Design review of a minibinder against a DUF3299 domain-containing protein

The target is a DUF3299 domain-containing protein from a Saprospiraceae bacterium.

Target sequence: MLFLISFTRSNPLCDHTTKNVLFQPDHIVHSHYFENVENGYIPTLTLHNQQLKIKDTINWKILNQLEYKEQEHDAYGTVMMPVFSKEVKAFDKKRVVIKGYILPVDRKTYALSKNVYAACFFCGKAGPETVMGLTFKESPGRIKMDTYATISGILKINGTDVEDWMYSLTDVEIIHMKE

Starting binder sequence: SDEALKLLVESAKIAAEEFKAIEGDSPAEELAKRAEETVATFEAGDEERAAELAREYIKLLMVYMYKEIGKV

Predicted structure:
Amino acid sequence: MLFLISFTRSNPLCDHTTKNVLFQPDHIVHSHYFENVENGYIPTLTLHNQQLKIKDTINWKILNQLEYKEQEHDAYGTVMMPVFSKEVKAFDKKRVVIKGYILPVDRKTYALSKNVYAACFFCGKAGPETVMGLTFKESPGRIKMDTYATISGILKINGTDVEDWMYSLTDVEIIHMKE
Amino acid sequence: SDEALKLLVESAKIAAEEFKAIEGDSPAEELAKRAEETVATFEAGDEERAAELAREYIKLLMVYMYKEIGKV
Repeated sequence: MLFLISFTRSNPLCDHTTKNVLFQPDHIVHSHYFENVENGYIPTLTLHNQQLKIKDTINWKILNQLEYKEQEHDAYGTVMMPVFSKEVKAFDKKRVVIKGYILPVDRKTYALSKNVYAACFFCGKAGPETVMGLTFKESPGRIKMDTYATISGILKINGTDVEDWMYSLTDVEIIHMKE
Repeated sequence: SDEALKLLVESAKIAAEEFKAIEGDSPAEELAKRAEETVATFEAGDEERAAELAREYIKLLMVYMYKEIGKV
């Protein structure tokens, strides 16, 4: 730990020594049993005039199915770039459904996150596999920080450009928002 | 919106202190300087430039994490 940066729970990047009740709700740190995503139990959705099928639904556990390989980058030297699983690759360029926290990053930029903002990638507490860049089909208006939502969009995976999102969704539509 | 930028700037401020605390890590030191530049620009009232710097900071944070993943 003294000479090593780690993305494990022992990595003190943003909140390294202080317990914070806001940062460790059950649905943030561990896959939440309420949604049954770890067990592969995902209900069929029939809402919103879109016939969403269980096999079109992805989750953060599936998105974590990756390995890293060293690559040499002209500007950055050695970096560890993702090598995606067959399951993740099968979703590339297809419309998918996923749940997460919508984070308004700035006036023009939104992300979907596995974690609430205080425990997310932007705070250095989670890796790049835990966020997605979002491009909405139509401007969604104002969305409150940490709004939990079910969204659909066209998945784009990125294992080659170190300066871009590892995952992004285009043509994004919000299916359901929890307030 | 401007609330999202304020939160990102506060996150960068906290992260900068964490990166500076990592001894002997030149990439972490550079990332901290970029975070501090973003914070200083926002506090000086130049919110449009701060938003541009914040986007660059996010890119550098991504690069940093890709470099550090393999050290776990």

Every structure and outcome here is computed rather than measured, with each effect judged by comparing predicted interfaces.

Trial 1 makes the binder mutations Leu7→Ala/Val72→Gln, and predicted binding moves neither up nor down relative to the start. In helix 1, Leu7 rests against target Met145, whereas Ala7 meets target Tyr117. At the binder's tail, Val72 only grazes target Phe7 and Thr8, while Gln72 lies against target Arg9. Binder Ile69 also loses target Pro128. These exchanges appear to balance, and neither mutation is kept.

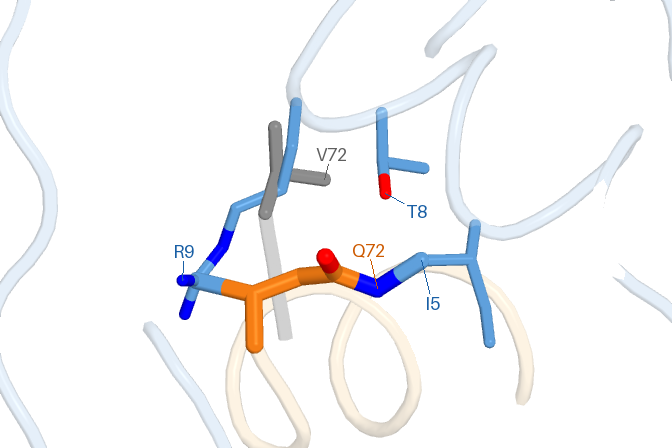
Val72→Gln near target Ile5, Thr8 and Arg9, with the old binder laid onto the new pose, the old side chain gray, the new one orange and target residues blue. Here and below, any dashes link polar atoms that lie close in one sampled model; some don't hold up in repeat predictions, and the text doesn't count them.

Trial 2, Glu18→Met, gives a binder expected to be on par with the best design so far, still the start. Glu18, in helix 1, has no steady partner, while Met18 reaches target Gly124, and binder Ser11 and Tyr57 pick up contacts with target Phe122. The added contacts do not explain the unchanged outcome, and Glu18 stays.

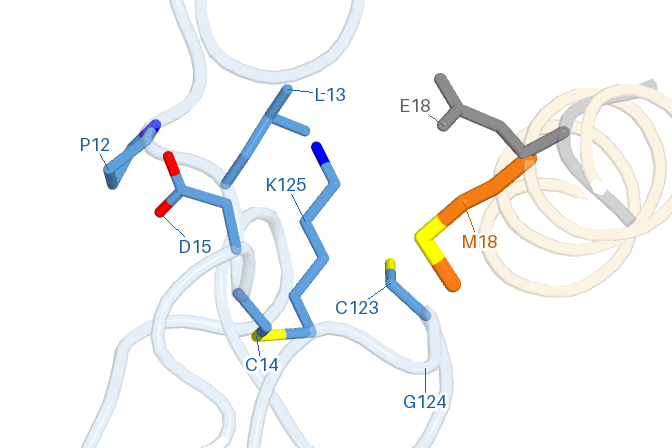
Glu18→Met, with target residues including Cys123, Gly124 and Lys125.

In trial 3, the Ser1→Pro/Glu43→Tyr variant is predicted to keep its affinity. At the binder's N-terminus, proline settles against target Arg107, which serine only brushes. Position 43, in helix 2, has no lasting target contact as either residue. Both sites seem too peripheral for these mutations to matter, and the pair is set aside.

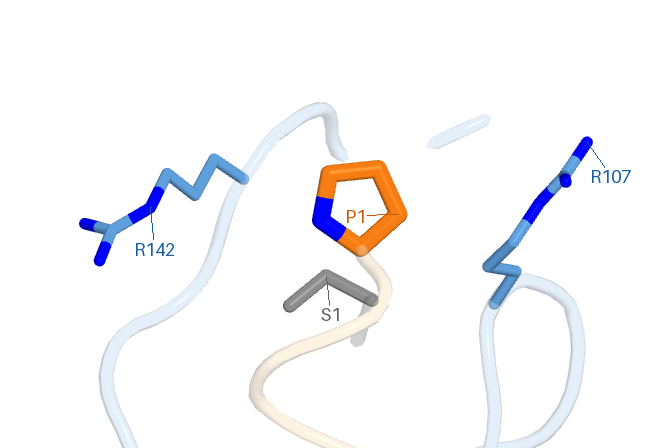
Ser1→Pro beside target Arg107 and Arg142.

Trial 4 makes Tyr66→Trp, and modelled binding holds level. Tyr66, in helix 3, forms a backbone-to-backbone hydrogen bond with target Met80 and sits among target Met81, Pro82, Pro128, Val162 and Met166. Tryptophan preserves all of this and adds target Asn158 and Gly159, while the pose shifts and binder Leu7 gains a backbone hydrogen bond to target Tyr117. This hydrophobic pocket apparently accepts either aromatic without rewarding the larger one. Tyr66 remains.

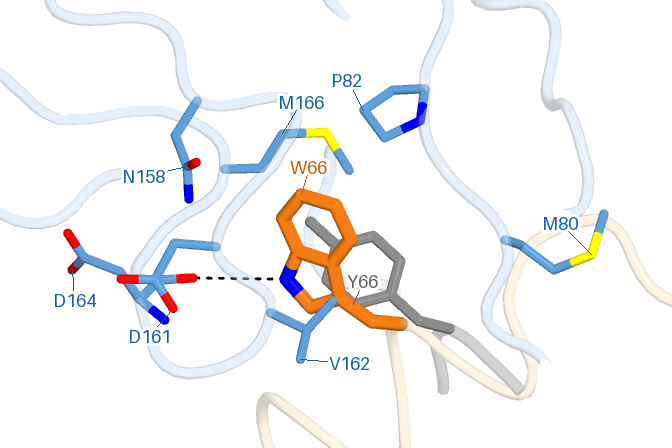
Tyr66→Trp among target residues including Met80, Pro82, Asn158, Val162 and Met166.

Trial 5, Ser11→Tyr/Gly70→Tyr, is predicted to bind about as tightly as the start. Ser11, in helix 1, touches target Tyr117, and tyrosine extends that contact to target Ala118 and Cys123. In helix 3, Tyr70 leans on target Met80, which glycine hardly reaches. The binder repositions, perhaps offsetting the extra packing, and neither mutation is retained.

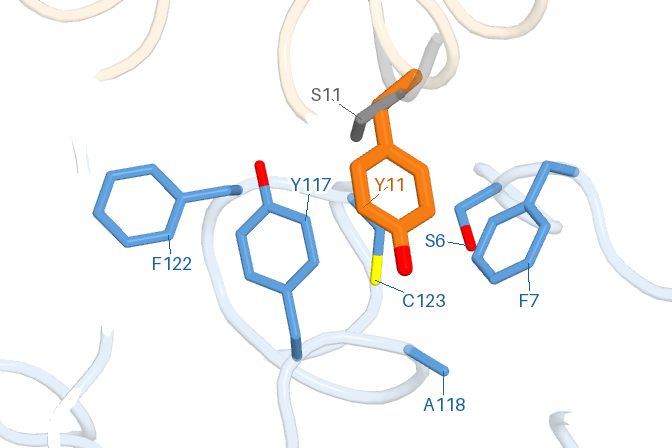
Ser11→Tyr, with target residues including Tyr117, Ala118 and Cys123.

In trial 6, the Ser11→Asp/Asp25→Met variant loses predicted affinity and is dropped. It cannot be placed reliably on the target, so its contacts are unknown. Beforehand, Ser11 lies against target Tyr117, while the loop residue Asp25 has no steady partner. Burying a carboxylate beside an aromatic ring could be costly, but the two mutations are not tested separately.

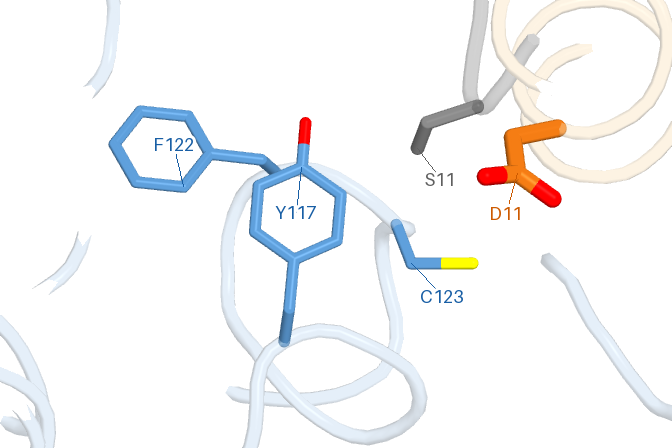
Ser11→Asp, with the variant laid onto the earlier design's pose near target Tyr117, Phe122 and Cys123.

Trial 7 makes Ile14→Leu/Glu18→Arg in helix 1, and computed binding neither rises nor falls. Ile14 skims target Leu13, and Leu14 finds no consistent contact. Arg18 reaches target Ile5, where glutamate has no partner. Neither position seems to contribute much in this pose, and the start remains the best design so far.

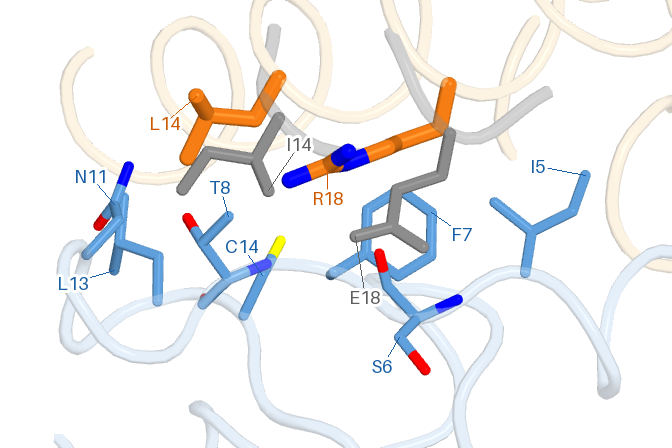
Ile14→Leu/Glu18→Arg, with target residues including Ile5, Phe7 and Leu13.

Trial 8, Arg55→Tyr/Met65→Leu, yields a binder expected to be looser than the start. Both sites lie in helix 3, where Arg55 forms a salt bridge with target Asp106 and Met65 fits against target Phe121, Gly124, Ala126 and Pro128. Tyrosine cannot supply the charge, and branched leucine may fit less well than flexible methionine. Either explanation is tentative, since the variant's pose is uncertain. The pair is discarded.

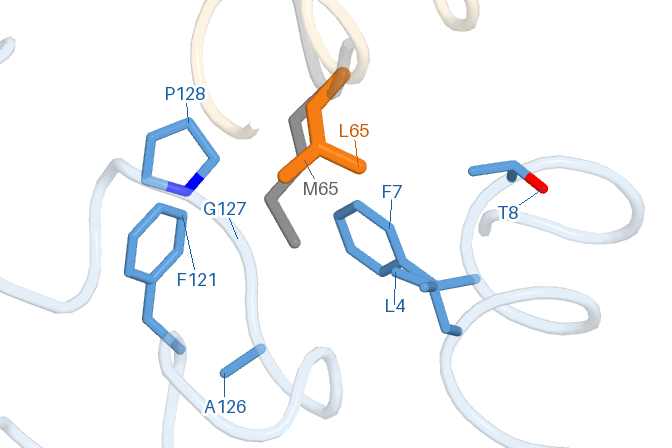
Met65→Leu, with target residues including Phe121, Ala126 and Pro128.

In trial 9, the Met62→Phe/Val72→Gln variant gains predicted affinity. Met62, in helix 3, contacts target Phe121 and Trp165, and Phe62 keeps both while adding target Pro128 and Asp164. Gln72 loses valine's faint touch on target Phe7 and Thr8, and the salt bridge from binder Glu3 to target Arg142 disappears. A rigid ring plausibly fills the aromatic pocket better, although no variant isolates it. Both mutations are carried forward in the new best design so far.

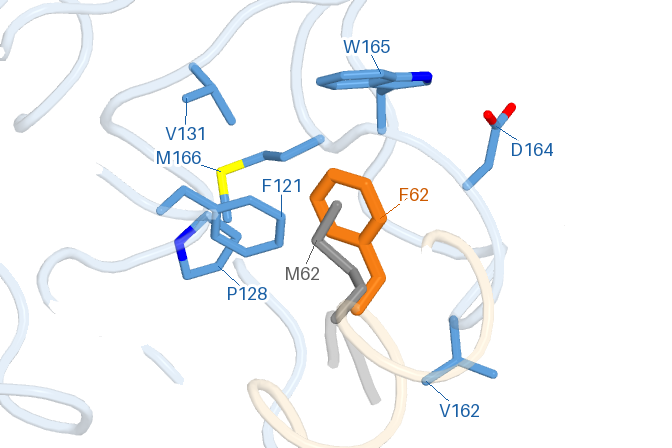
Met62→Phe among target residues including Phe121, Pro128, Asp164 and Trp165.

Trial 10 adds Ala4→Arg/Ala51→Lys to that design, and modelled binding moves downward. Ala4, in helix 1, sits on target Pro104 and Val105. Arg4 keeps Pro104, reaches target Asp106, and hydrogen-bonds to target Tyr110 and the Arg107 backbone. In helix 3, Ala51 grazes Asp106, whereas Lys51 puts a positive charge near Arg107. The pose shifts and further contacts form, including binder Ile14 and Ala15 with target Cys123. Charge repulsion or crowding may outweigh these gains, and both alanines stay.

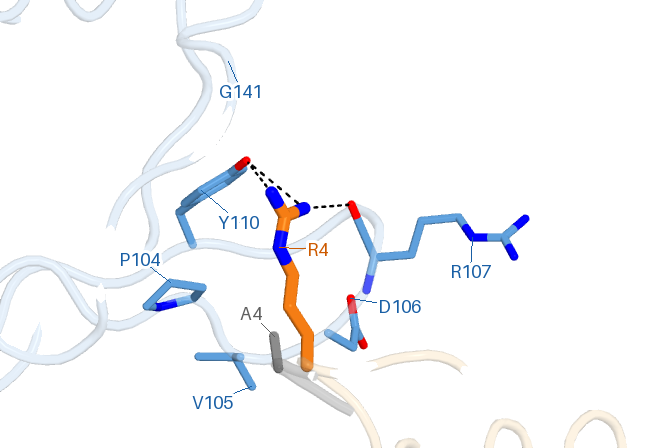
Ala4→Arg, with target residues including Pro104, Asp106, Arg107 and Tyr110.

Trial 11, Ser11→Met/Glu18→Asn, is predicted to match the best design so far. Met11 adds target Phe122 to serine's contact with target Tyr117. Glu18, which now pairs with target Lys125, gives way to an asparagine that hydrogen-bonds to the backbone of target Cys123. The binder shifts, bringing more of helix 1 against target Cys123 and Gly124 but breaking the salt bridge from binder Arg55 to target Asp106. The trade looks even and is not adopted.

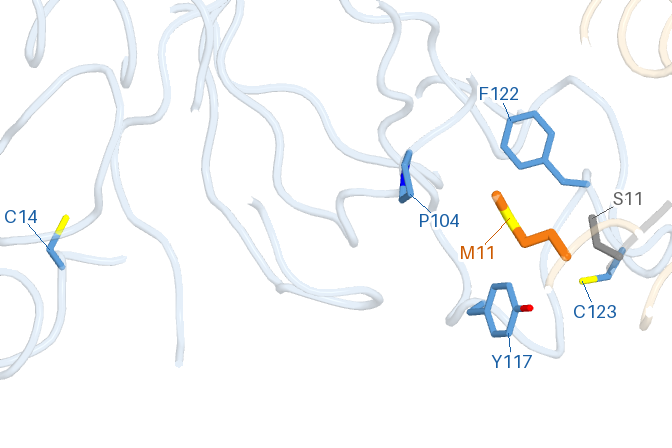
Ser11→Met, with target residues including Tyr117, Phe122 and Cys123.

In trial 12, the Glu18→Val/Phe19→Asp variant is computed to lose affinity. Val18 gives up the salt bridge to target Lys125 and makes no replacement contact, while position 19 has no steady partner before or after. The pose changes, and binder Ala4 leaves target Pro104. Valine and aspartate are both relatively poor helix formers, so a less stable helix 1 may contribute. Neither is kept.

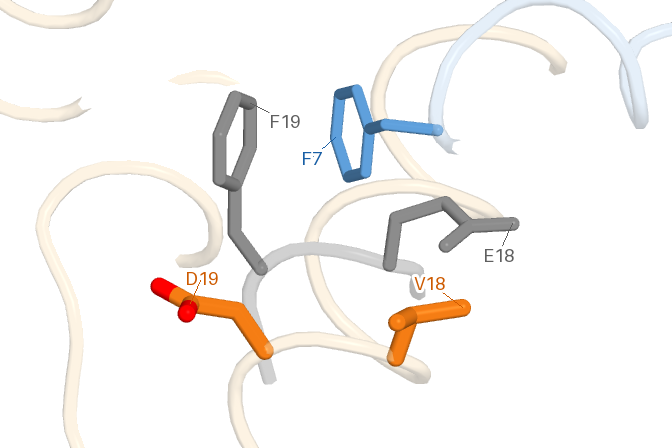
Glu18→Val/Phe19→Asp near target Phe7, with the old binder laid onto the new pose.

Trial 13 makes Leu8→Asn, and predicted binding moves sharply upward. Leu8, in helix 1, makes nonpolar contact with target Val105 and Phe122. Asn8 instead hydrogen-bonds to target Tyr117 and to the backbone of target Pro104 and Val105, and binder Tyr66 picks up target Pro82. As the only mutation, it earns the credit. The likely reason is that this seemingly hydrophobic patch exposes polar groups, which an amide can satisfy and leucine can only cover. Asn8 joins the best design so far.

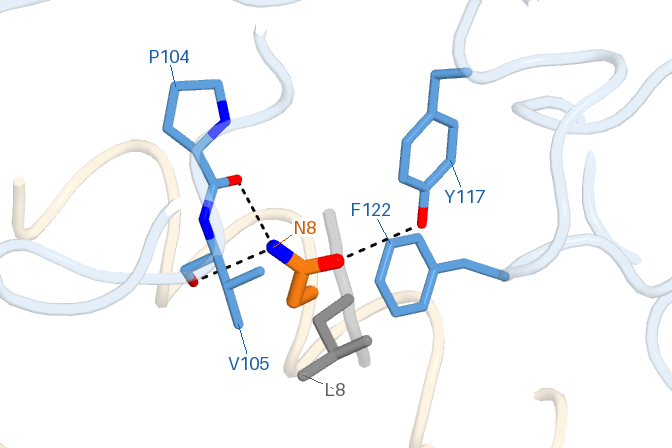
Leu8→Asn beside target Pro104, Val105, Tyr117 and Phe122.

Trial 14, Glu18→Ser/Glu68→Met, gives a binder expected to be far looser. With Asn8 present, Glu18 lies along target Phe7, Thr8 and Arg9 and hydrogen-bonds to target Arg9 and Ser10. The shorter Ser18 bonds to target Lys125 instead. Position 68, in helix 3, has no lasting contact either way. As the pose shifts, binder Leu7 and Ser11 gain backbone bonds to target Tyr117, but Asn8 loses its bonds to target Pro104 and Tyr117. That disruption may explain the large drop, and both glutamates stay.

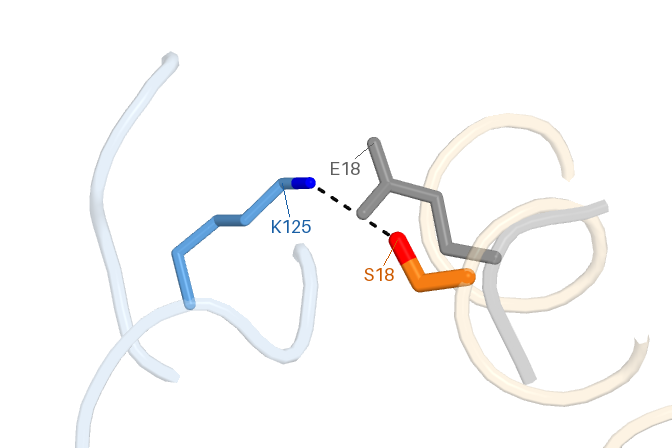
Glu18→Ser near target Lys125, with the old binder laid onto the new pose.

In trial 15, the Leu7→Phe/Glu18→Tyr variant suffers a large loss of predicted affinity. Leu7 touches target Leu13, Tyr117 and Met145. Phenylalanine leaves Leu13 but adds target Leu103, Pro104, Val105 and Phe122. Tyr18 trades glutamate's hydrogen bonds for contact with target Gly124. The binder moves, and its Ala4 and Asn8 both lose their hold on Pro104. Broader packing apparently cannot make up for the lost polar contacts, and the pair is rejected.

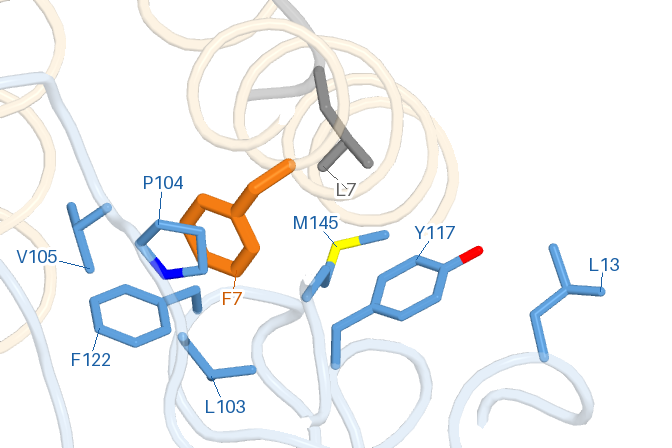
Leu7→Phe among target residues including Pro104, Tyr117, Phe122 and Met145.

Trial 16 makes Ala51→Met/Ala54→Leu in helix 3, and modelled binding rises. Ala51 touches only target Asp106, whereas Met51 stretches along target Asp106, Arg107 and Lys108. Leu54 reaches target Val105, where alanine has no steady contact. Binder Asp2, Glu47 and Glu48 also gain salt bridges with Arg107. The longer, uncharged side chains probably fill a gap and help settle that arginine among the binder's acids. Both mutations are carried forward, their separate shares unknown.

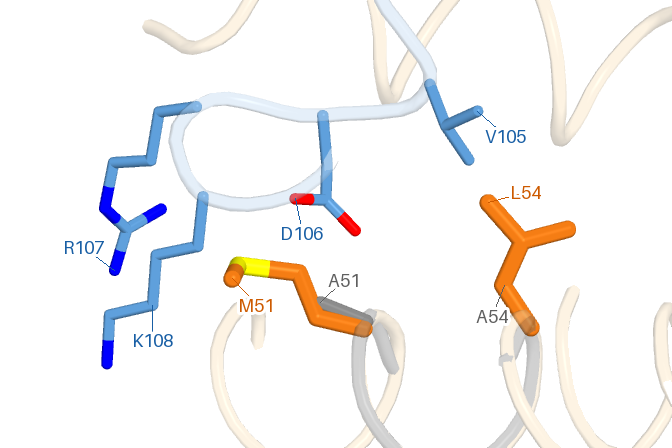
Ala51→Met/Ala54→Leu beside target Val105, Asp106, Arg107 and Lys108.

Trial 17, Glu18→Asn/Met51→Asn, is predicted to bind more loosely than the best design so far. Glu18 rests on target Phe7 and hydrogen-bonds to target Ser10, while Asn18 merely brushes target Asn20. Asn51 hydrogen-bonds to target Asp106 and the Arg107 backbone but lacks methionine's contact with target Lys108. The pose shifts, and the binder's first few residues swap contacts, with Asp2 losing its bond to that same backbone. The shorter side chains may lack the necessary reach, and neither is kept.

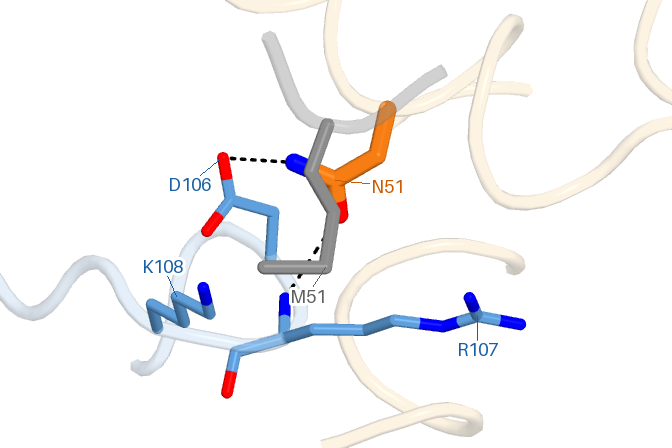
Met51→Asn beside target Asp106, Arg107 and Lys108.

The best design overall comes from trial 16. It carries Leu8→Asn/Ala51→Met/Ala54→Leu/Met62→Phe/Val72→Gln, has a confidently modelled interface, and is predicted to bind far better than the start.

Final binder sequence: SDEALKLNVESAKIAAEEFKAIEGDSPAEELAKRAEETVATFEAGDEERAMELLREYIKLLFVYMYKEIGKQ

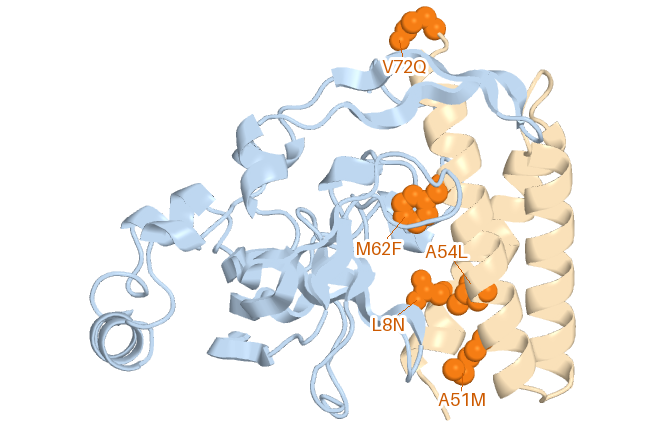
The whole final complex, with the target pale blue, the binder pale orange and the side chains that differ from the start as orange spheres.

The predictions favor a binder that combines a polar anchor on helix 1 with a hydrophobic face on helix 3. The clearest preference is for asparagine at binder position 8, bonded to target Tyr117 and the backbone of target Pro104 and Val105. With that anchor present, they also favor keeping binder Glu18 against target Phe7 and Ser10. This position accepts several residues earlier, but every later replacement lowers predicted binding, though always alongside a second mutation.

On helix 3, the favored design places Phe62 against target Phe121 and Trp165, and an aromatic at position 66, where tyrosine and tryptophan fare alike, beside target Met81, Pro82 and Met166. Binder Ile58, Leu61, Met65 and Ile69 extend this face. Further back along the helix, the predictions favor the uncharged pair Met51 and Leu54 over target Val105 to Lys108, with acidic binder residues around target Arg107.

The cautions rest on paired mutations and are less certain. The predictions argue against positive charge near target Arg107, aspartate at binder positions 11 or 19, and replacing binder Arg55 and Met65 together. They also give little reward to bulk on helix 1, where larger side chains add contacts without improving predicted binding, and the largest losses come when binder Asn8 loses its bond to the backbone of target Pro104.